Researcher: The target is a Knr4/Smi1-like domain-containing protein from Actinomycetes: MLDELEEALPALRAHRRSDLPPVDWAFIEREVGCAFPADFVELSTYYPPFVLDEFLSVHVPEAGRERNFVSGIRQMTGTLTSLRDDGMSHGHVPSPEPGGLVPWGDSCDGDDFYWRTGGDGPDDWTVLVAGRNDDWCEFRGSLTQYLAGLVKGTVAPDGLPPDFPVDNPTVETN

The starting design is a minibinder of 63 residues: SYPRVSSQIRQKLRQMVKDADITITKESDDAFFVVFEQPNGTYERNLTRAELEVLLELIKQEQ

Structure prediction before any mutation:
Amino acid sequence: MLDELEEALPALRAHRRSDLPPVDWAFIEREVGCAFPADFVELSTYYPPFVLDEFLSVHVPEAGRERNFVSGIRQMTGTLTSLRDDGMSHGHVPSPEPGGLVPWGDSCDGDDFYWRTGGDGPDDWTVLVAGRNDDWCEFRGSLTQYLAGLVKGTVAPDGLPPDFPVDNPTVETN
Amino acid sequence: SYPRVSSQIRQKLRQMVKDADITITKESDDAFFVVFEQPNGTYERNLTRAELEVLLELIKQEQ
């Protein structure tokens, strides 16, 4: 599942680990109330949380820090709930409301990145970008397809700065 | 019709100031790099001057 992303983004592949302890996904799923896409679960097997192009933080959970991951989801869900209550969420709602959003990342400019839930399970979820300037856009594919597409230039950075990402972008981990 | 600070950024700042140690670095007249150290993690944000003014008001309200 990660092949396209790793081929497109050698800087990410350079951080690949075979020795990461397993993330307690059962705990996360109980606390959040849903299962997660298989590509994201696989990402957590080999990679810590990372920042693409000094801009997009991908909130990969870490073993021993599952509570931090859950807390981040709750914080971003709180922001979305407030926007929805004020009529400012472009018709989107937080999970677990039907078709609701689940957060997975943010940017240093205040863009928020979600899955839009639905379909026959988490592997059918799409990406919803809540751009900081009120430009909300959907990518109809998986998270790893979205990231690979941004890096390859086959997915336009809708809702984001038009020069993001640069060619051969950096990947930073803690 | 054209708010200087969006509702999304305002709501995010409202949540980010809670229990945060905040460091502000001026990068230009309209660009500020801000670090929020919260119990659950460290977050970095690029803010405009108008957004910084909202942050400062929110910090004052939290006192």

Where do they meet?

Modeller: Every structure and binding outcome here is a prediction from a modelled interface, with nothing measured. The target site has a helical stretch from Asn68 to Asp86, an acidic run of strand and loop from Asp106 to Asp112, and a patch around Arg132 and Trp136. The binder faces it mainly with its first helix and third strand. Each step is compared with the reference, the best design so far.

Researcher: Does changing the binder's lysine 12 to tyrosine push affinity up or down?

Modeller: Down, by prediction. Lys12, in the first helix, lies against the target's Gly110 and forms a salt bridge with Asp112. Tyrosine puts a bulky neutral ring beside that acid, and the variant has no reliable modelled pose. The start remains the reference.

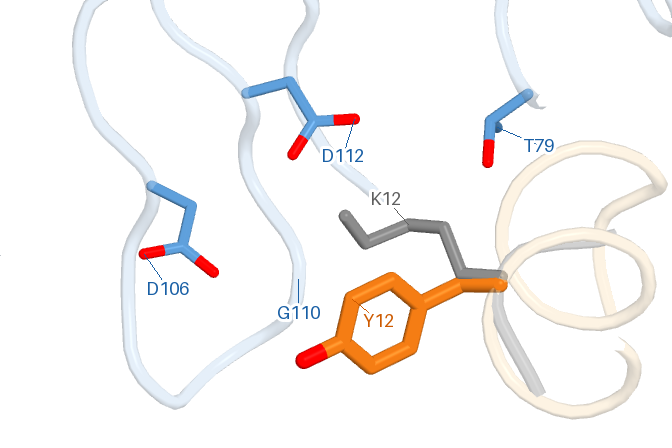
Lysine 12 to tyrosine, laid onto the earlier pose, with the old side chain gray, the new one orange and target Thr79, Asp106, Gly110 and Asp112 blue. Each close-up shows one of several predicted models, with close polar atoms joined by dashes; the description keeps to bonds found in a majority of the models.

Researcher: After changing lysine 12 to leucine instead, how well does it bind?

Modeller: Less well, the prediction says, so lysine stays. Again the binder cannot be placed with confidence. Leucine is smaller than tyrosine but equally uncharged, which suggests that this position prefers a flexible, positive side chain.

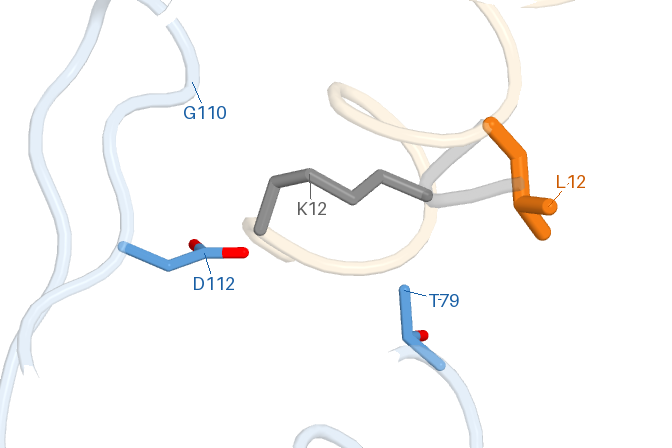
Lysine 12 to leucine, with target Thr79, Gly110 and Asp112.

Researcher: Could asparagine 46 to leucine cost the binder some grip?

Modeller: Yes, the predicted grip loosens, and the change is dropped. Asn46, in the third strand, pairs backbone to backbone with the target's Cys108 and hydrogen-bonds to Asp109. Leucine is similar in size, but its side chain cannot hydrogen-bond. That may be the cause, though the variant's pose is too uncertain to tell.

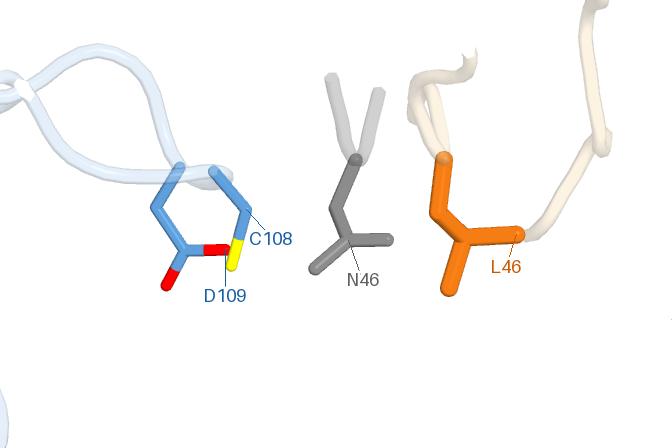
Asparagine 46 to leucine, with target Cys108 and Asp109.

Researcher: Does tyrosine 43 to phenylalanine improve or worsen binding?

Modeller: Neither; it looks neutral in the model. Both rings, on the binder's third strand, only graze the target's Gln75, so the hydroxyl seems to add little. The reference is unchanged.

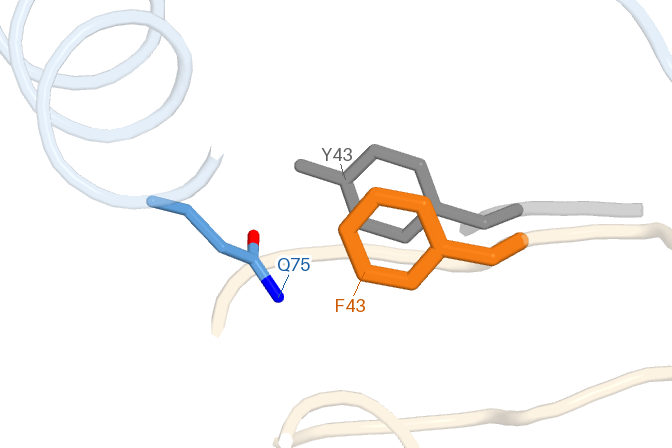
Tyrosine 43 to phenylalanine, with target Gln75.

Researcher: Where does a variant with glutamate 44 to aspartate and glutamate 51 to leucine stand?

Modeller: Behind the reference in predicted binding, so neither is kept. The binder's Glu44, in the third strand, hardly reaches the target's Cys108, whereas Glu51, in the second helix, forms a salt bridge with the target's Arg132. Losing that bridge is the likelier cause, but the changes come together and give no dependable pose.

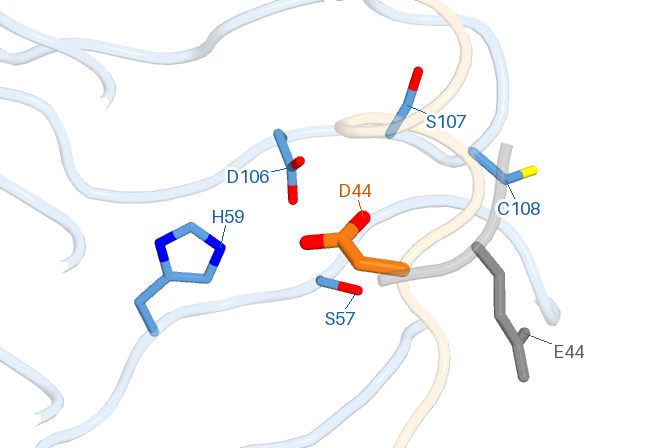
Glutamate 44 to aspartate, laid onto the earlier pose, with target Ser57, His59, Asp106, Ser107 and Cys108.

Researcher: Would tyrosine 43 to arginine move affinity up or down?

Modeller: Up, as computed, and this becomes the reference. Where tyrosine only brushed the target, Arg43 forms a salt bridge with its Asp106. A long, positive side chain plausibly suits this acidic strand. The binder's Gln8 also shifts, trading hydrogen bonds with the backbone of target Gly110 and Ala130 for one with Asp134.

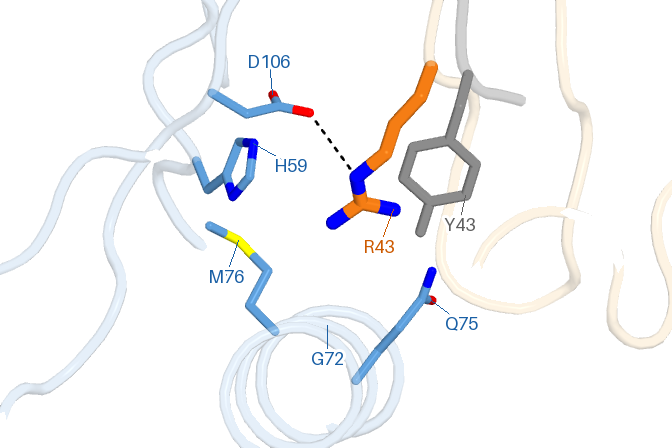
Tyrosine 43 to arginine, with target His59, Gly72, Gln75, Met76 and Asp106.

Researcher: How well does it bind after asparagine 40 to phenylalanine?

Modeller: Far better, by prediction, making this the new reference. Asn40, in a binder loop, rests on the target's Ser71 and Gly72 and hydrogen-bonds to Gln75. Phe40 gives up that bond but covers all three residues and Asn68. Glycine leaves an open patch on a helix, and a flat ring probably fills it well.

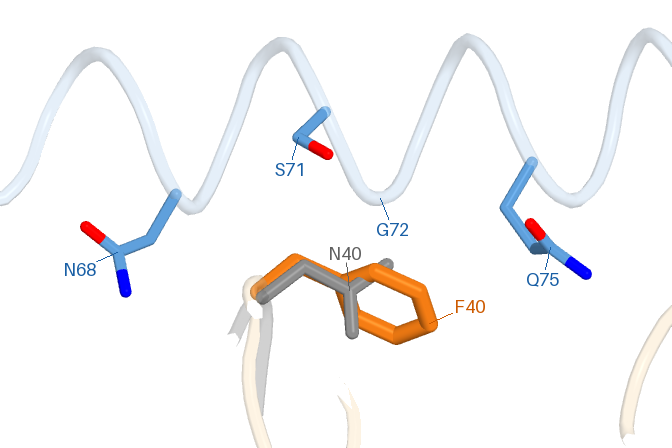
Asparagine 40 to phenylalanine, with target Asn68, Ser71, Gly72 and Gln75.

Researcher: Could phenylalanine 40 to glutamine cost some grip?

Modeller: Yes, the modelled grip loosens greatly, so Phe40 stays. Glutamine still meets the target's Ser71 and Gly72 but loses Asn68 and Gln75. In this design, a flexible amide seems a poor substitute for the broad ring.

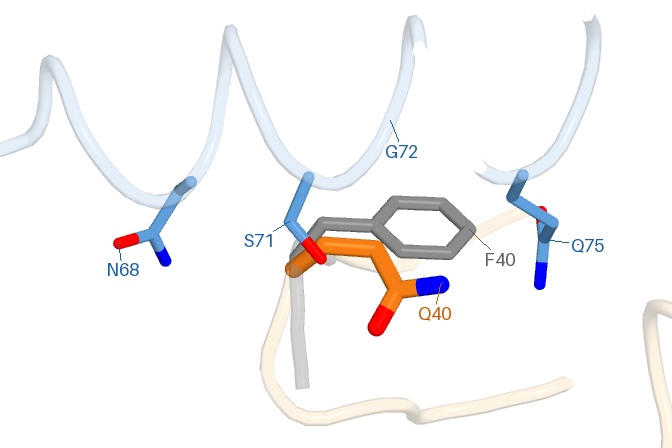
Phenylalanine 40 to glutamine, with target Asn68, Ser71, Gly72 and Gln75.

Researcher: Can you tell me whether glutamate 51 to isoleucine improves or worsens binding?

Modeller: It worsens predicted binding sharply, and Glu51 is retained. Isoleucine cannot replace the salt bridge to the target's Arg132, and no trustworthy pose emerges. This change comes alone, so it strengthens the suspicion that losing Glu51 hurt the earlier pair.

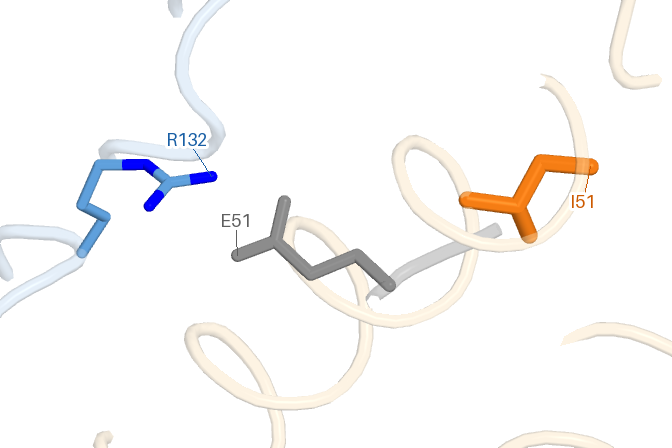
Glutamate 51 to isoleucine, laid onto the earlier pose, with target Arg132.

Researcher: Where does glutamate 44 to proline leave the binder?

Modeller: Level with the reference in the prediction, and it is not adopted. Proline often disrupts strands, but seems tolerated here. Both residues merely skim the target's Ser107 and Cys108, so there is little contact to lose.

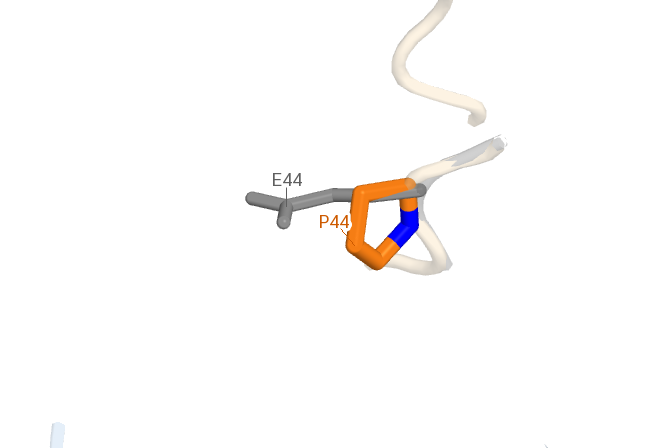
Glutamate 44 to proline, with no target residue close enough to draw.

Researcher: Does glutamine 8 to histidine send affinity up or down?

Modeller: Far down, as modelled, so Gln8 stays. From the first helix, it hydrogen-bonds to the target's Asp134 and the backbone of Met88. Histidine instead bonds to the backbone of target Gly110 and leans on Ala130, while the binder's Gln11 loses its bond to target Ser82. The rigid ring probably cannot match the reach and bonding geometry of glutamine.

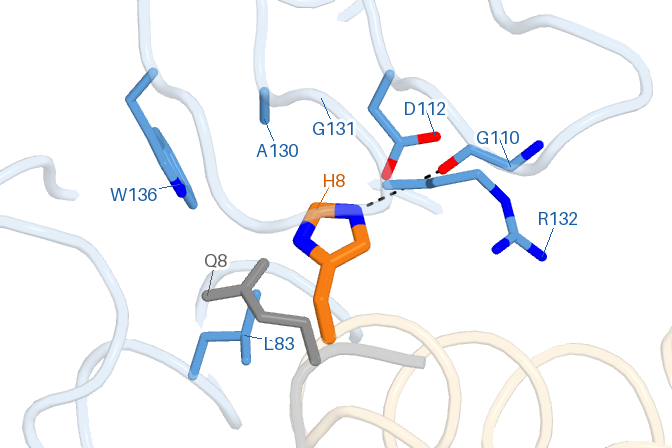
Glutamine 8 to histidine, with target Leu83, Gly110, Asp112, Ala130, Gly131, Arg132 and Trp136.

Researcher: After serine 6 to alanine and phenylalanine 40 to tryptophan, how well does it bind?

Modeller: About as well as before, by prediction, and neither is carried forward. Ser6, in a binder loop, scarcely meets the target's Arg132, and alanine makes no lasting contact. Trp40 still covers target Asn68, Ser71 and Gln75, though not Gly72, and the binder's Lys12 loses its salt bridge. Another aromatic ring seems acceptable, although opposing effects could be cancelling.

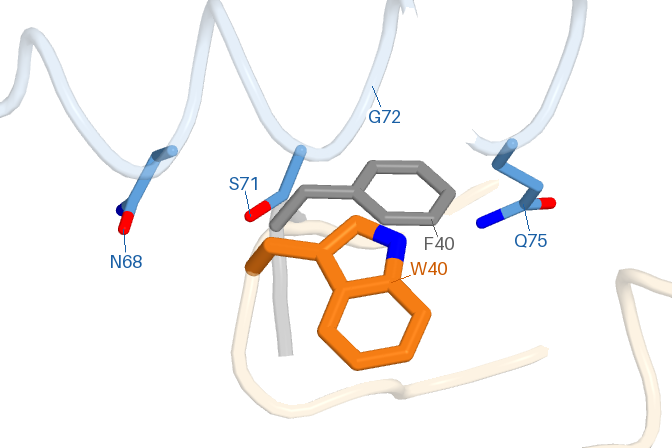
Phenylalanine 40 to tryptophan, with target Asn68, Ser71, Gly72 and Gln75.

Researcher: Could isoleucine 9 to valine cost any grip?

Modeller: No, the predicted grip stays about the same, and the reference stands. Ile9, in the first helix, rests against the target's Arg132, which the shorter valine only just reaches. That packing appears to contribute little.

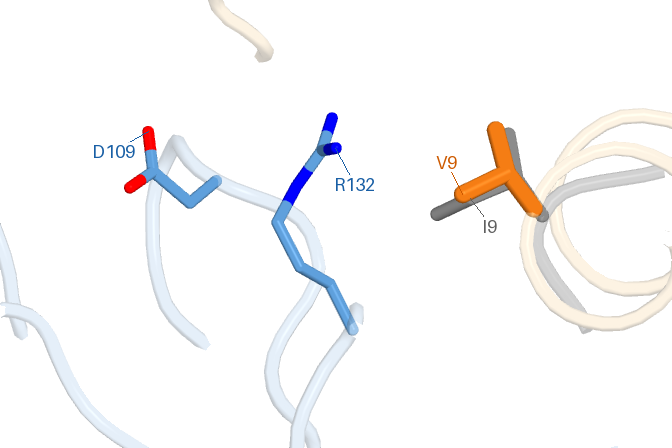
Isoleucine 9 to valine, with target Asp109 and Arg132.

Researcher: Does arginine 43 to leucine improve or worsen binding?

Modeller: It worsens computed binding by a wide margin, so Arg43 remains. The salt bridge with the target's Asp106 gives way to a glancing contact. Since arginine also outranks tyrosine, which phenylalanine only matches, charge and reach seem more useful here than hydrophobic bulk.

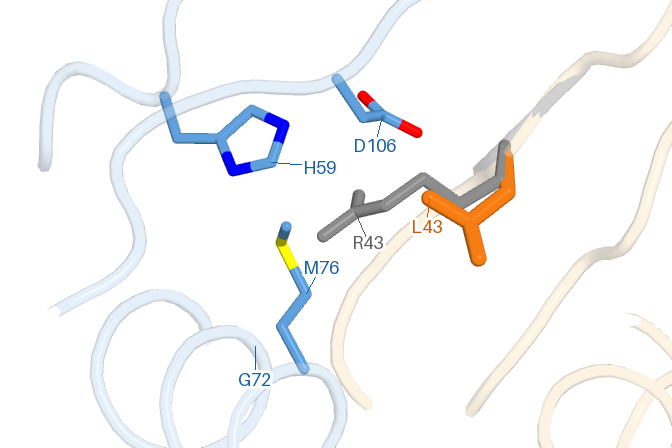
Arginine 43 to leucine, with target His59, Gly72, Met76 and Asp106.

Researcher: Where does glutamate 44 to lysine, together with arginine 45 to leucine, stand?

Modeller: Ahead of the reference in predicted binding, so both are kept. The local contacts do not explain it. Lys44 stays at the fringe of the target's Ser107 and Cys108. Its strand neighbour Leu45 makes only faint contacts, giving up arginine's salt bridge to target Asp106 and hydrogen bond to the Ser107 backbone. Meanwhile the binder's Gln8 leaves target Asp134 and regains its bonds to Gly110 and Ala130. Neither change can take the credit alone.

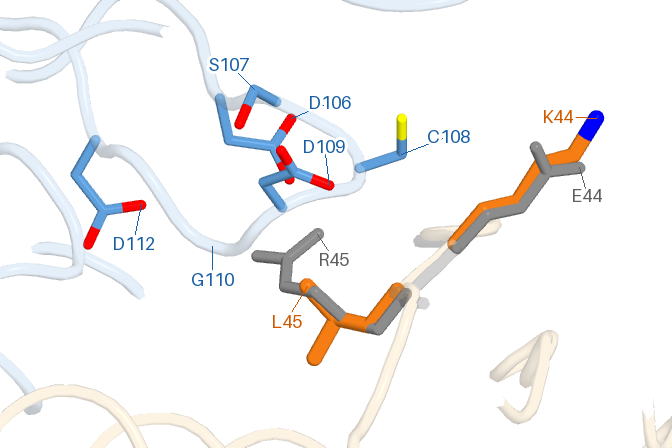
Arginine 45 to leucine and glutamate 44 to lysine, with target Asp106 through Gly110 and Asp112.

Researcher: Do isoleucine 9 to valine and phenylalanine 40 to asparagine together push affinity up or down?

Modeller: Neither direction, the model suggests, so the reference holds. Val9 keeps the contact with target Arg132, while Asn40 retains only Ser71 of the ring's partners. That is surprising given phenylalanine's earlier advantage. New hydrogen bonds from the binder's Ser6 and Ser7 to the target's Arg132 and Asp134 may compensate, so the ring's value may depend on the surrounding design.

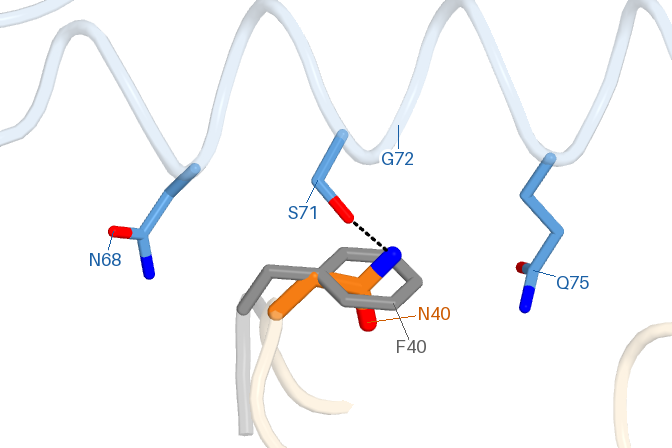
Phenylalanine 40 to asparagine, with target Asn68, Ser71, Gly72 and Gln75.

Researcher: How well does it bind after lysine 44 to arginine?

Modeller: It is expected to bind about as well as before, and Lys44 stays. Both side chains are positive, and both residues have only marginal contact with the target's Ser107 and Cys108.

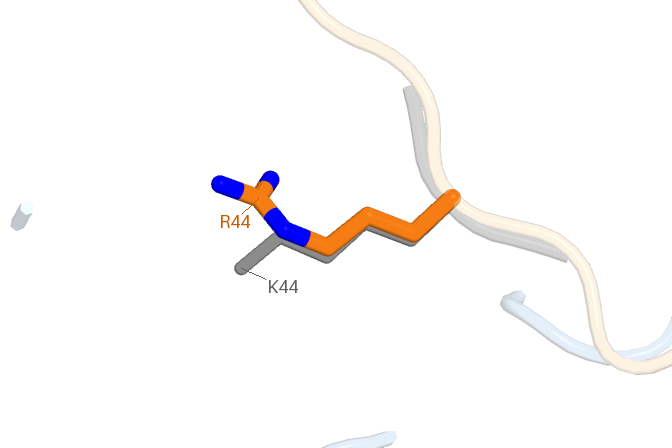
Lysine 44 to arginine, with no target residue close enough to draw.

Researcher: Which design is best overall?

Modeller: The one carrying asparagine 40 to phenylalanine, tyrosine 43 to arginine, glutamate 44 to lysine and arginine 45 to leucine. It has a confidently modelled interface and is predicted to bind far better than the start: SYPRVSSQIRQKLRQMVKDADITITKESDDAFFVVFEQPFGTRKLNLTRAELEVLLELIKQEQ

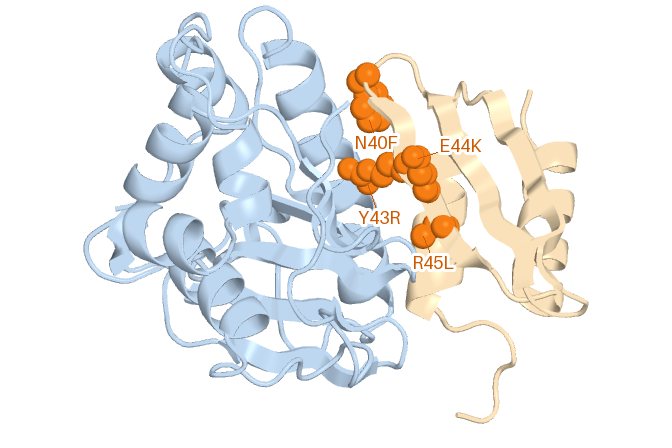
The final complex, with the target pale blue, the binder pale orange and side chains that differ from the start as orange spheres.

Researcher: What does this target want from a binder?

Modeller: The predictions favor matched charges, with binder Lys12 facing target Asp112 and binder Glu51 facing target Arg132. They also favor arginine at binder position 43, although in the final model it lies against target Met76, so its earlier bridge to Asp106 may be only part of its value. They favor amides at binder positions 8 and 46: Gln8 bonds to target Trp136 and the backbone of Gly110 and Ala130, while Asn46 bonds to target Asp109 and pairs with the Cys108 backbone. Over the target helix at Gly72, they favor an aromatic ring at binder position 40, though asparagine keeps pace in one later combination.

Binder positions 9 and 44 look tolerant, and position 45 need not be arginine, at least alongside Lys44. The predictions argue against hydrophobic replacements at 12, 43, 46 and 51, histidine at 8 and glutamine at 40.